The target was a DUF504 domain-containing protein from the TACK group.

Target sequence: MVFTIRNFLNMLKWSKKENPSKYRIIYLSRGAPNDREELTADAITGIYSRGFEYERRGKKVYIPYHRIIKIENIETGEIVYKSVKHLGKY

Starting nanobody, numbered sequentially along the chain: QVQLVESGGGLVQPGRSLRLSCAASGYLLEVNLVAWYRQAPGKQRELVASISSRGRADYADSVKGRFTISRDNGKNTVYLQMNSLKPEDTAVYYCNVHGYNYWGQGTQVTVSS

In silico complex, binder last:
């Protein structure tokens, strides 16, 4: 199966082996410190064709996949995904 | 900008309780894996307890049954309730996002024999 962020997030949601709380998603967010925000994958409430949804301060927030800078395993340090289009900024 | 501030430490007798607080600014604790660590003089920093975004807690064997980690999302704050304190719990306590390099000053807990 070809890697996509959507397929990876769905795998984490349904896997009996992987723990979503051990995967950190970092995305571009204007105005946040270093223009970045972070969550662990277990915080995701919806996975869609072009983005994911999570609850932030009681409100649903939709993040398009193209905003994702990096996905990493916080226990092993493995980089699952890293965006190349933000190299000079982040 | 990202700041984690620990508080609630102190000097207590064995068998007593303390409640530590970790307040964050610039970083949303409720959607991340947050942990308490401790470091005694001459020892490596060790993981004490963690809480996931879904509220699942894990504990080091040395504190199971005595310590409880919890979170108040409205205050962006994580707590460590420490009961039945022992002299070996003496350490500086830090909160941190697991695998992250933002550390606060910590809060000293001293359990005198």
């Amino acid at each position: 199966m070809v890697f996509t962020i959507r397929n990876f997030l769905n795998m984490l949601k349904w896997s009996k082996k992987e723990n979503p709380s051990k995967y950190r998603i970092i995305y571009l967010s204007r105005g946040a410190p270093n223009d970045r925000e972070e969550l662990t994958a277990d915080a995701i409430t919806g996975i869609y064709s072009r983005g994911f949804e999570y609850e932030r301060r009681g409100k649903k927030v939709y993040i398009p996949y193209h905003r994702i800078i990096k996905i990493e395993n916080i226990e092993t340090g493995e980089i699952v995904y890293k965006s190349v289009k933000h190299l000079g900024k982040y | 900008q990202v700041q984690l501030v620990e508080s609630g430490g102190g000097l207590v007798q064995p068998g007593r309780s303390l409640r530590l607080s970790c307040a964050a600014s610039g970083y949303l604790l409720e959607v991340n894996l947050v942990a308490w660590y401790r470091q005694a003089p001459g020892k490596q920093r060790e993981l004490v307890a963690s809480i996931s975004s879904r509220g699942r807690a894990d504990y080091a064997d040395s504190v199971k049954g005595r310590f409880t980690i919890s979170r108040d999302n409205g205050k962006n704050t994580v707590y460590l309730q420490m009961n039945s304190l022992k002299p070996e719990d003496t350490a500086v306590y830090y909160c941190n996002v697991h695998g992250y390099n933002y550390w606060g000053q910590g809060t000293q807990v001293t359990v005198s024999s």

All structures and outcomes described here were computed, and none was measured in an experiment.

## Candidate 1: H98N

After H98N, the binder was predicted to hold the target more tightly than the starting design did. In CDR3, H98 had rested against target I74 and hydrogen-bonded through its backbone to target R24. Asparagine kept both contacts, packed against R24 and added a hydrogen bond to target E38. Binder N32 also gained contacts with target E38 and T40, so the benefit may have been spread over neighbouring residues. This candidate became the parent sequence.

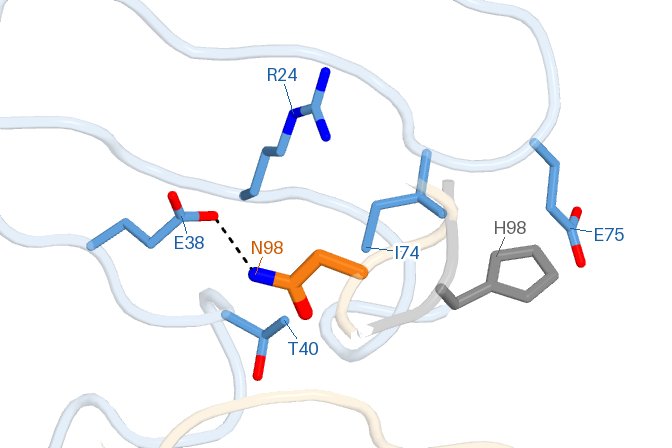
H98N, with the old side chain in gray, the new one in orange, and target residues including R24, E38 and I74 in blue. These views use one predicted model apiece and draw its polar contacts as dashes; some don't hold up in repeat predictions, and the text doesn't count them.

## Candidate 2: S53A, G99R, Y100R

Predicted affinity improved after S53A, G99R and Y100R. In CDR2, A53 lost the serine's hydrogen bonds but still lay against target A43 and bonded to target D42 through its backbone. In CDR3, R99 reached target E75, where glycine had only grazed I74. R100 replaced the tyrosine's hydrogen bond to target E38 with a salt bridge, although it lay near the like charge of target R24. Positive charge plausibly suited the two glutamates, but no mutation was tested alone. All three were carried forward.

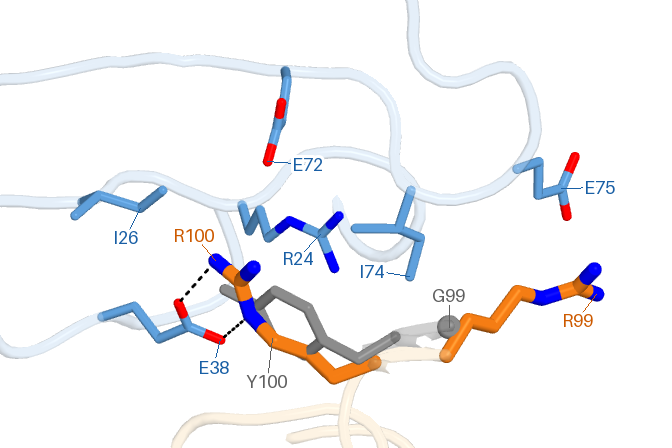
Y100R and G99R beside target R24, E38, I74 and E75.

## Candidate 3: V31E

For V31E, the prediction was far worse binding. In CDR1, V31 had nestled among target L39, A43 and Y54 while its backbone hydrogen-bonded to target T40. The mutant could not be placed reliably on the target, probably because a carboxylate is costly to bury in such a nonpolar site. Valine was retained.

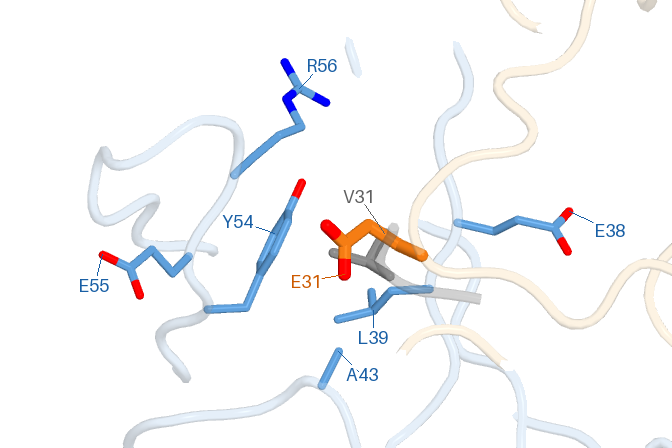
V31E among target L39, A43 and Y54.

## Candidate 4: A53R

Once A53R was introduced, the nanobody became a much weaker binder in the model. Binder A53 had sat against target A43, with its backbone bonded to target D42, on a short helical stretch. No dependable arrangement emerged for the mutant, suggesting that this close approach left too little room for arginine. The mutation was dropped.

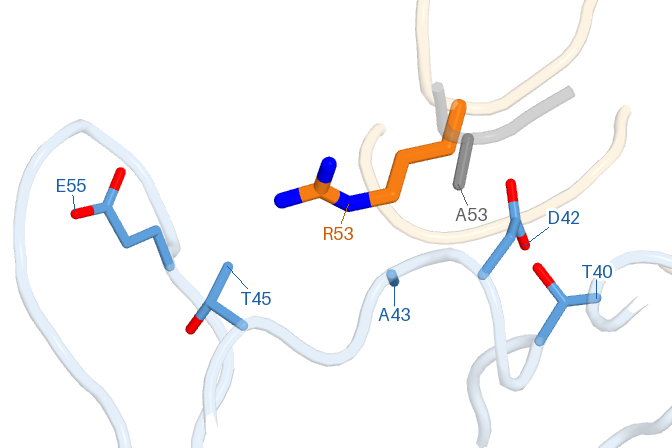
A53R beside target T40, D42 and A43.

## Candidate 5: R56T, A57T, N98G

Together, R56T, A57T and N98G were predicted to leave binding essentially unchanged. Binder positions 56 and 57, in CDR2, made no lasting contact before or after. G98 kept the backbone hydrogen bond to target R24 but lost the bond to target E38. Elsewhere, binder S52 gained a bond to target D42, and binder N32 lost one to target T40. Either these changes offset one another or the lost bonds mattered little. The parent sequence stood.

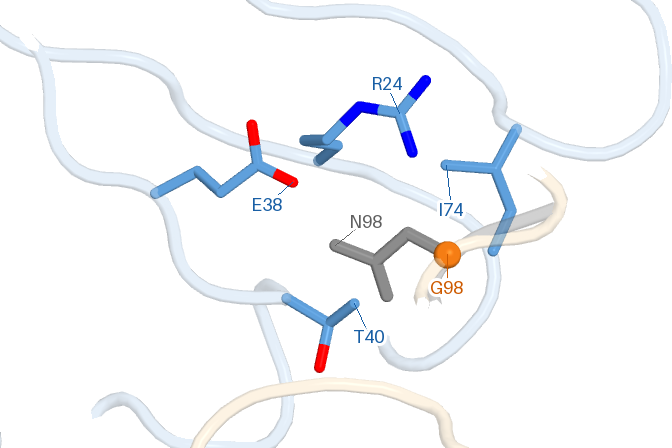
N98G near target R24, E38, T40 and I74.

## Candidate 6: N32P

After N32P, the binder was expected to hold the target far more loosely than the parent sequence did. In CDR1, N32 had hydrogen-bonded to the backbone of target E38 and T40 and lain against E38 and L39. Proline has neither a side-chain amide nor a backbone NH, and it restricts loop shape, so it probably disrupted the fit along this strand. The modelled complex was too uncertain to interpret, and asparagine stayed.

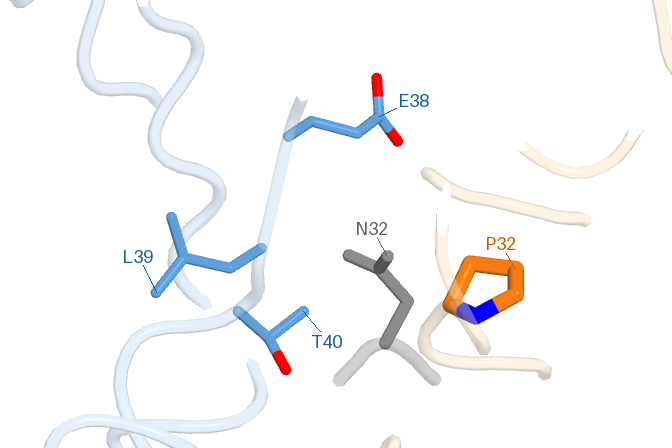
N32P alongside target E38, L39 and T40.

## Candidate 7: Y27K, R99L, R100D

Computed affinity fell sharply after Y27K, R99L and R100D. In the parent sequence, binder Y27 had hydrogen-bonded to target E38, R100 had formed a salt bridge with the same glutamate, and R99 had touched target E75. Aspartate at 100 may have turned attraction to E38 into repulsion. With three mutations and no trustworthy structure, however, the loss could not be assigned to any one. None was kept.

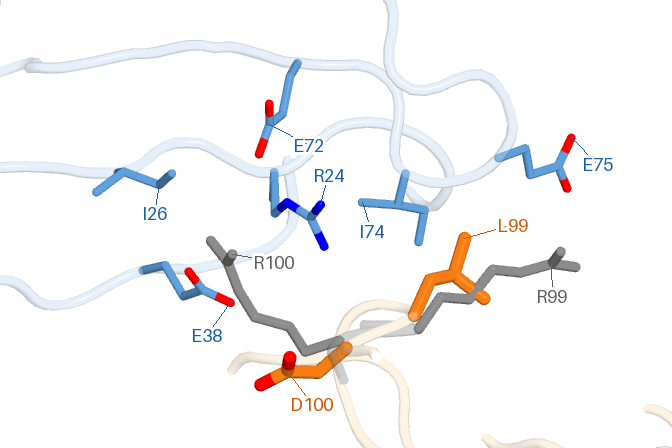
R99L and R100D, with the variant laid onto the earlier design's pose, near target R24, E38, I74 and E75.

## Candidate 8: V31Y

The computed verdict on V31Y was far worse binding. The mutant had no well-defined position on the target, whereas valine had fitted against target L39, A43 and Y54. Tyrosine offers ample nonpolar surface, but its rigid ring was probably too large to fit while the binder's backbone remained paired with target T40. The parent sequence kept V31.

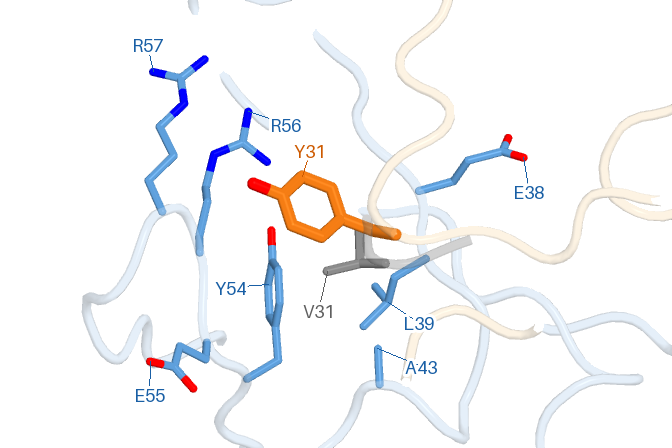
V31Y among target L39, A43, Y54 and R56.

## Candidate 9: S52T

With S52T in place, the nanobody became a tighter binder by prediction. In CDR2, serine had only brushed target S21 and D42, whereas threonine packed against S21. Its extra methyl group probably filled a small gap without sacrificing the hydroxyl. Binder N98 regained contact with target I74, while binder N98 and R100 lost contacts with target R24 and binder E30 stopped packing against target R57. S52T joined the parent sequence.

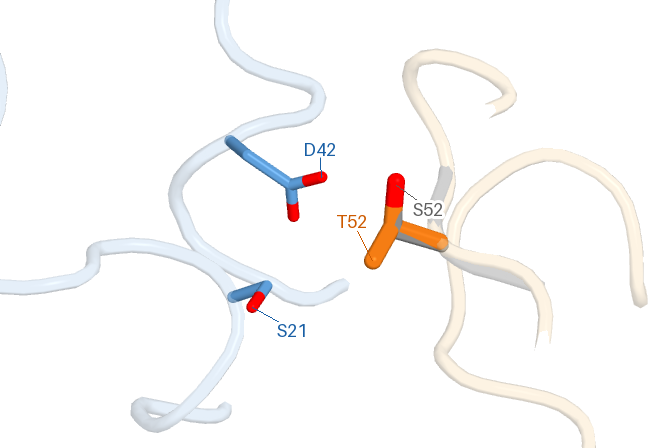
S52T beside target S21 and D42.

## Candidate 10: Y27A, A53G, R54Y

The combination of Y27A, A53G and R54Y was predicted to weaken binding greatly. Binder Y27 had engaged target E38, A53 had touched target A43, and R54 had hydrogen-bonded to the backbone of target D42 and I44. The mutations removed a ring, a methyl group and a guanidinium group well suited to backbone carbonyls. No reliable complex was obtained, and any of these losses could have contributed. All three mutations were discarded.

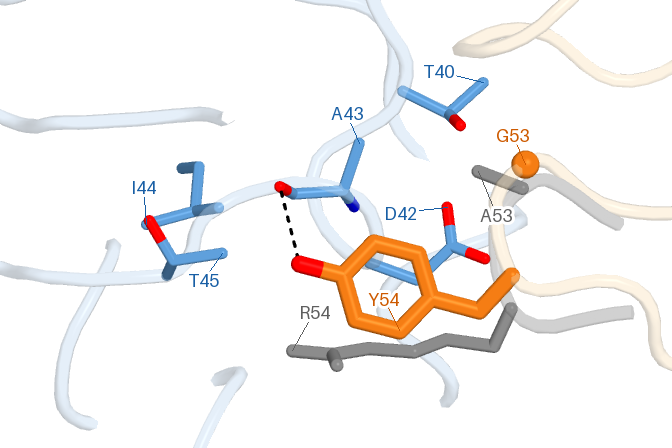
R54Y and A53G near target D42, A43 and I44.

## Candidate 11: E30Y

After E30Y, the modelled binder held on about as tightly as the parent sequence did. At this CDR1 position, both glutamate and tyrosine hydrogen-bonded to the backbone of target R57, which suggested that the negative charge was dispensable. Binder R54 lost its bond to target I44 without evident cost. E30 was retained.

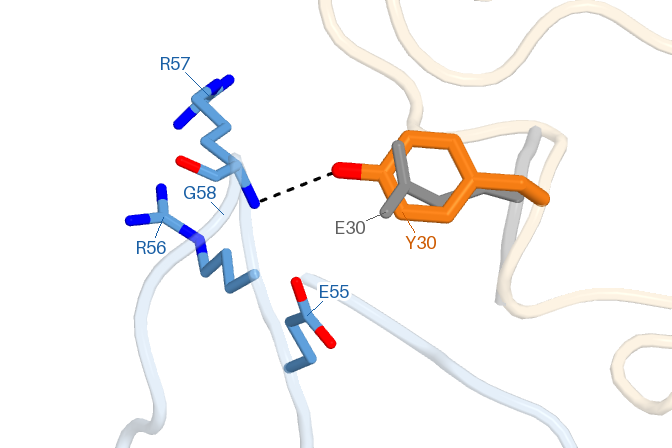
E30Y beside target E55, R56, R57 and G58.

## Candidate 12: V31K

Predicted affinity was reduced after V31K. Lysine preserved the backbone bonds to target T40 and the packing against target L39 and Y54. It also formed a salt bridge with target E37 and hydrogen bonds to target Y27 and Y54. Contact with target A43 disappeared, however, and among other shifts binder L33 left target I74. A flexible chain probably let lysine carry its charge out of the nonpolar site, making it less damaging than glutamate or tyrosine but still a poorer fit than valine. It was not adopted.

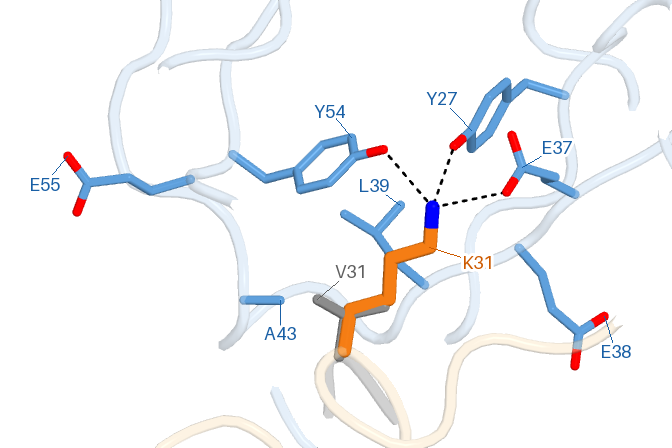
V31K among target Y27, E37, L39, A43 and Y54.

## Candidate 13: N98F

For N98F, the prediction was no real difference in binding. Phenylalanine gave up the hydrogen bond to target E38, stayed against target I74 and restored the backbone bond to target R24. Binder R99 gained bonds to the backbone of target I74 and E75, while binder N32 lost contacts with target E38 and T40. As with glycine, the bond from position 98 to E38 appeared replaceable, so it could not by itself explain asparagine's advantage over histidine. N98 remained.

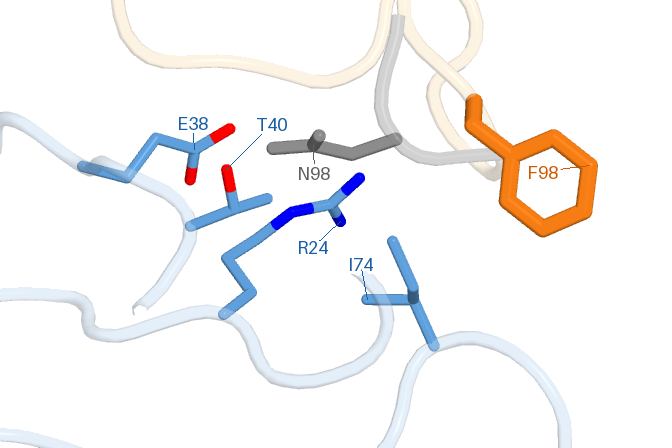
N98F near target R24, E38, T40 and I74.

## Candidate 14: Y27H

Once Y27H was introduced, the modelled nanobody was neither a tighter nor a weaker binder. In CDR1, tyrosine had leaned on target E38 and hydrogen-bonded to it. Histidine instead bonded to target E37 and R56 and lay against that arginine, while binder V31 lost touch with target A43. One set of polar partners apparently substituted for another. The parent sequence was unchanged.

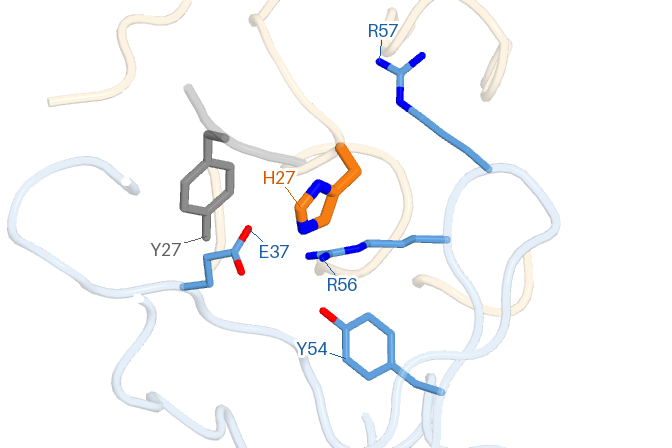
Y27H, with the old binder laid onto the new pose, near target E37, Y54 and R56.

## Candidate 15: N32R

N32R was predicted to weaken binding severely. Arginine still touched target E38 but lost the hydrogen bonds to the backbone of E38 and T40, along with the packing against L39. Binder Y27 and L33 also parted from target E38 and I74, respectively. Taken with the proline result, this pointed to a need for a short polar side chain beside the target strand. The mutation was rejected.

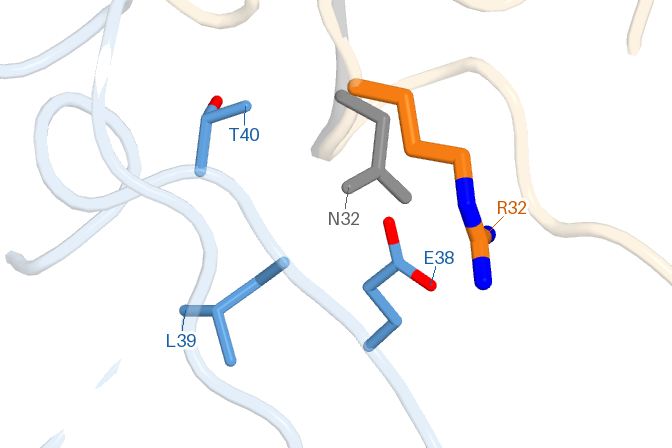
N32R alongside target E38, L39 and T40.

## Candidate 16: R56Y

After R56Y, the binder was expected to grip the target about as firmly as the parent sequence did. Binder R56 had only skimmed target N19 and S21, and tyrosine found no consistent partner. This part of CDR2 seemed too peripheral for the exchange to matter, and arginine stayed.

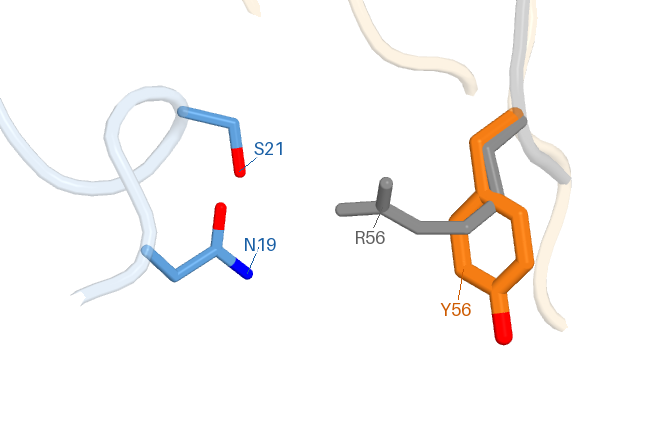
Binder mutation R56Y near target N19 and S21.

## Candidate 17: Y27R

Modelled affinity declined after Y27R. Arginine abandoned the tyrosine's contacts with target E38 for a salt bridge with target E37, but it also lay against the positively charged target R56. Binder E30 gained a salt bridge with target R57, and binder R99 lost contact with target I74. Because the largely neutral histidine had been tolerated beside the same residues, charge repulsion was a plausible cause. Y27 was retained.

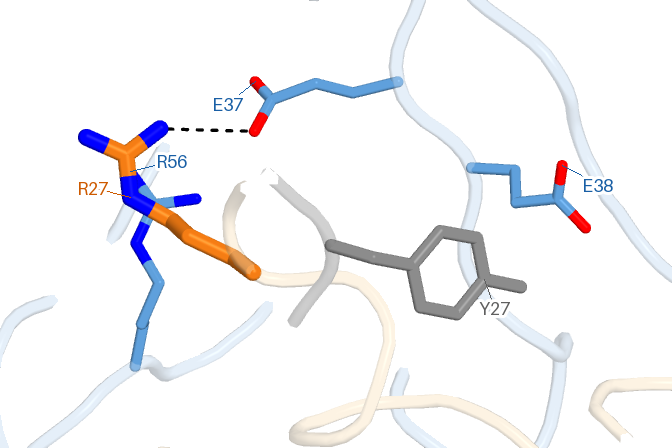
Binder mutation Y27R beside target E37, E38 and R56.

## The resulting design

The best design was candidate 9, which carried S52T, S53A, H98N, G99R and Y100R. It was predicted to bind far better than the starting nanobody, and its interface was modelled with confidence.

Final sequence: QVQLVESGGGLVQPGRSLRLSCAASGYLLEVNLVAWYRQAPGKQRELVASITARGRADYADSVKGRFTISRDNGKNTVYLQMNSLKPEDTAVYYCNVNRRNYWGQGTQVTVSS

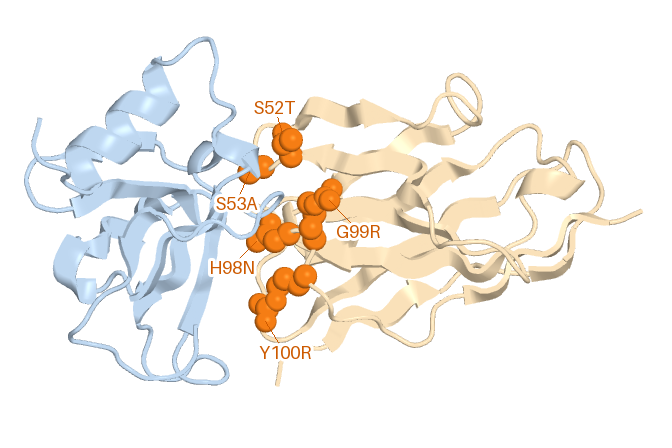
The whole final complex, with the target in pale blue, the binder in pale orange and the side chains that differ from the start as orange spheres.

The predictions favored a binder anchored by CDR1 along target residues E38 to T40. That meant a compact nonpolar valine at binder position 31, against target L39, A43 and Y54, and an asparagine at 32 to hydrogen-bond to the strand's backbone. In CDR2 they favored threonine at 52 against target S21 and a small residue at 53 against target A43. Binder R54 bonded to the adjacent target backbone, although it was never varied alone.

In CDR3, asparagine at 98 was preferred to histidine, and phenylalanine served about equally well. Arginines at 99 and 100, facing target E75 and E38, were favored as part of a combined change. Binder positions 30 and 56 tolerated the replacements tried, and 27 accepted tyrosine or histidine.

The changes to avoid, by these predictions, were charge or bulk at 31, proline or arginine at 32, and arginine at 27 or 53. New salt bridges did not rescue V31K or Y27R, which suggested that an ion pair helped against this target only if the side chain also suited its immediate surroundings.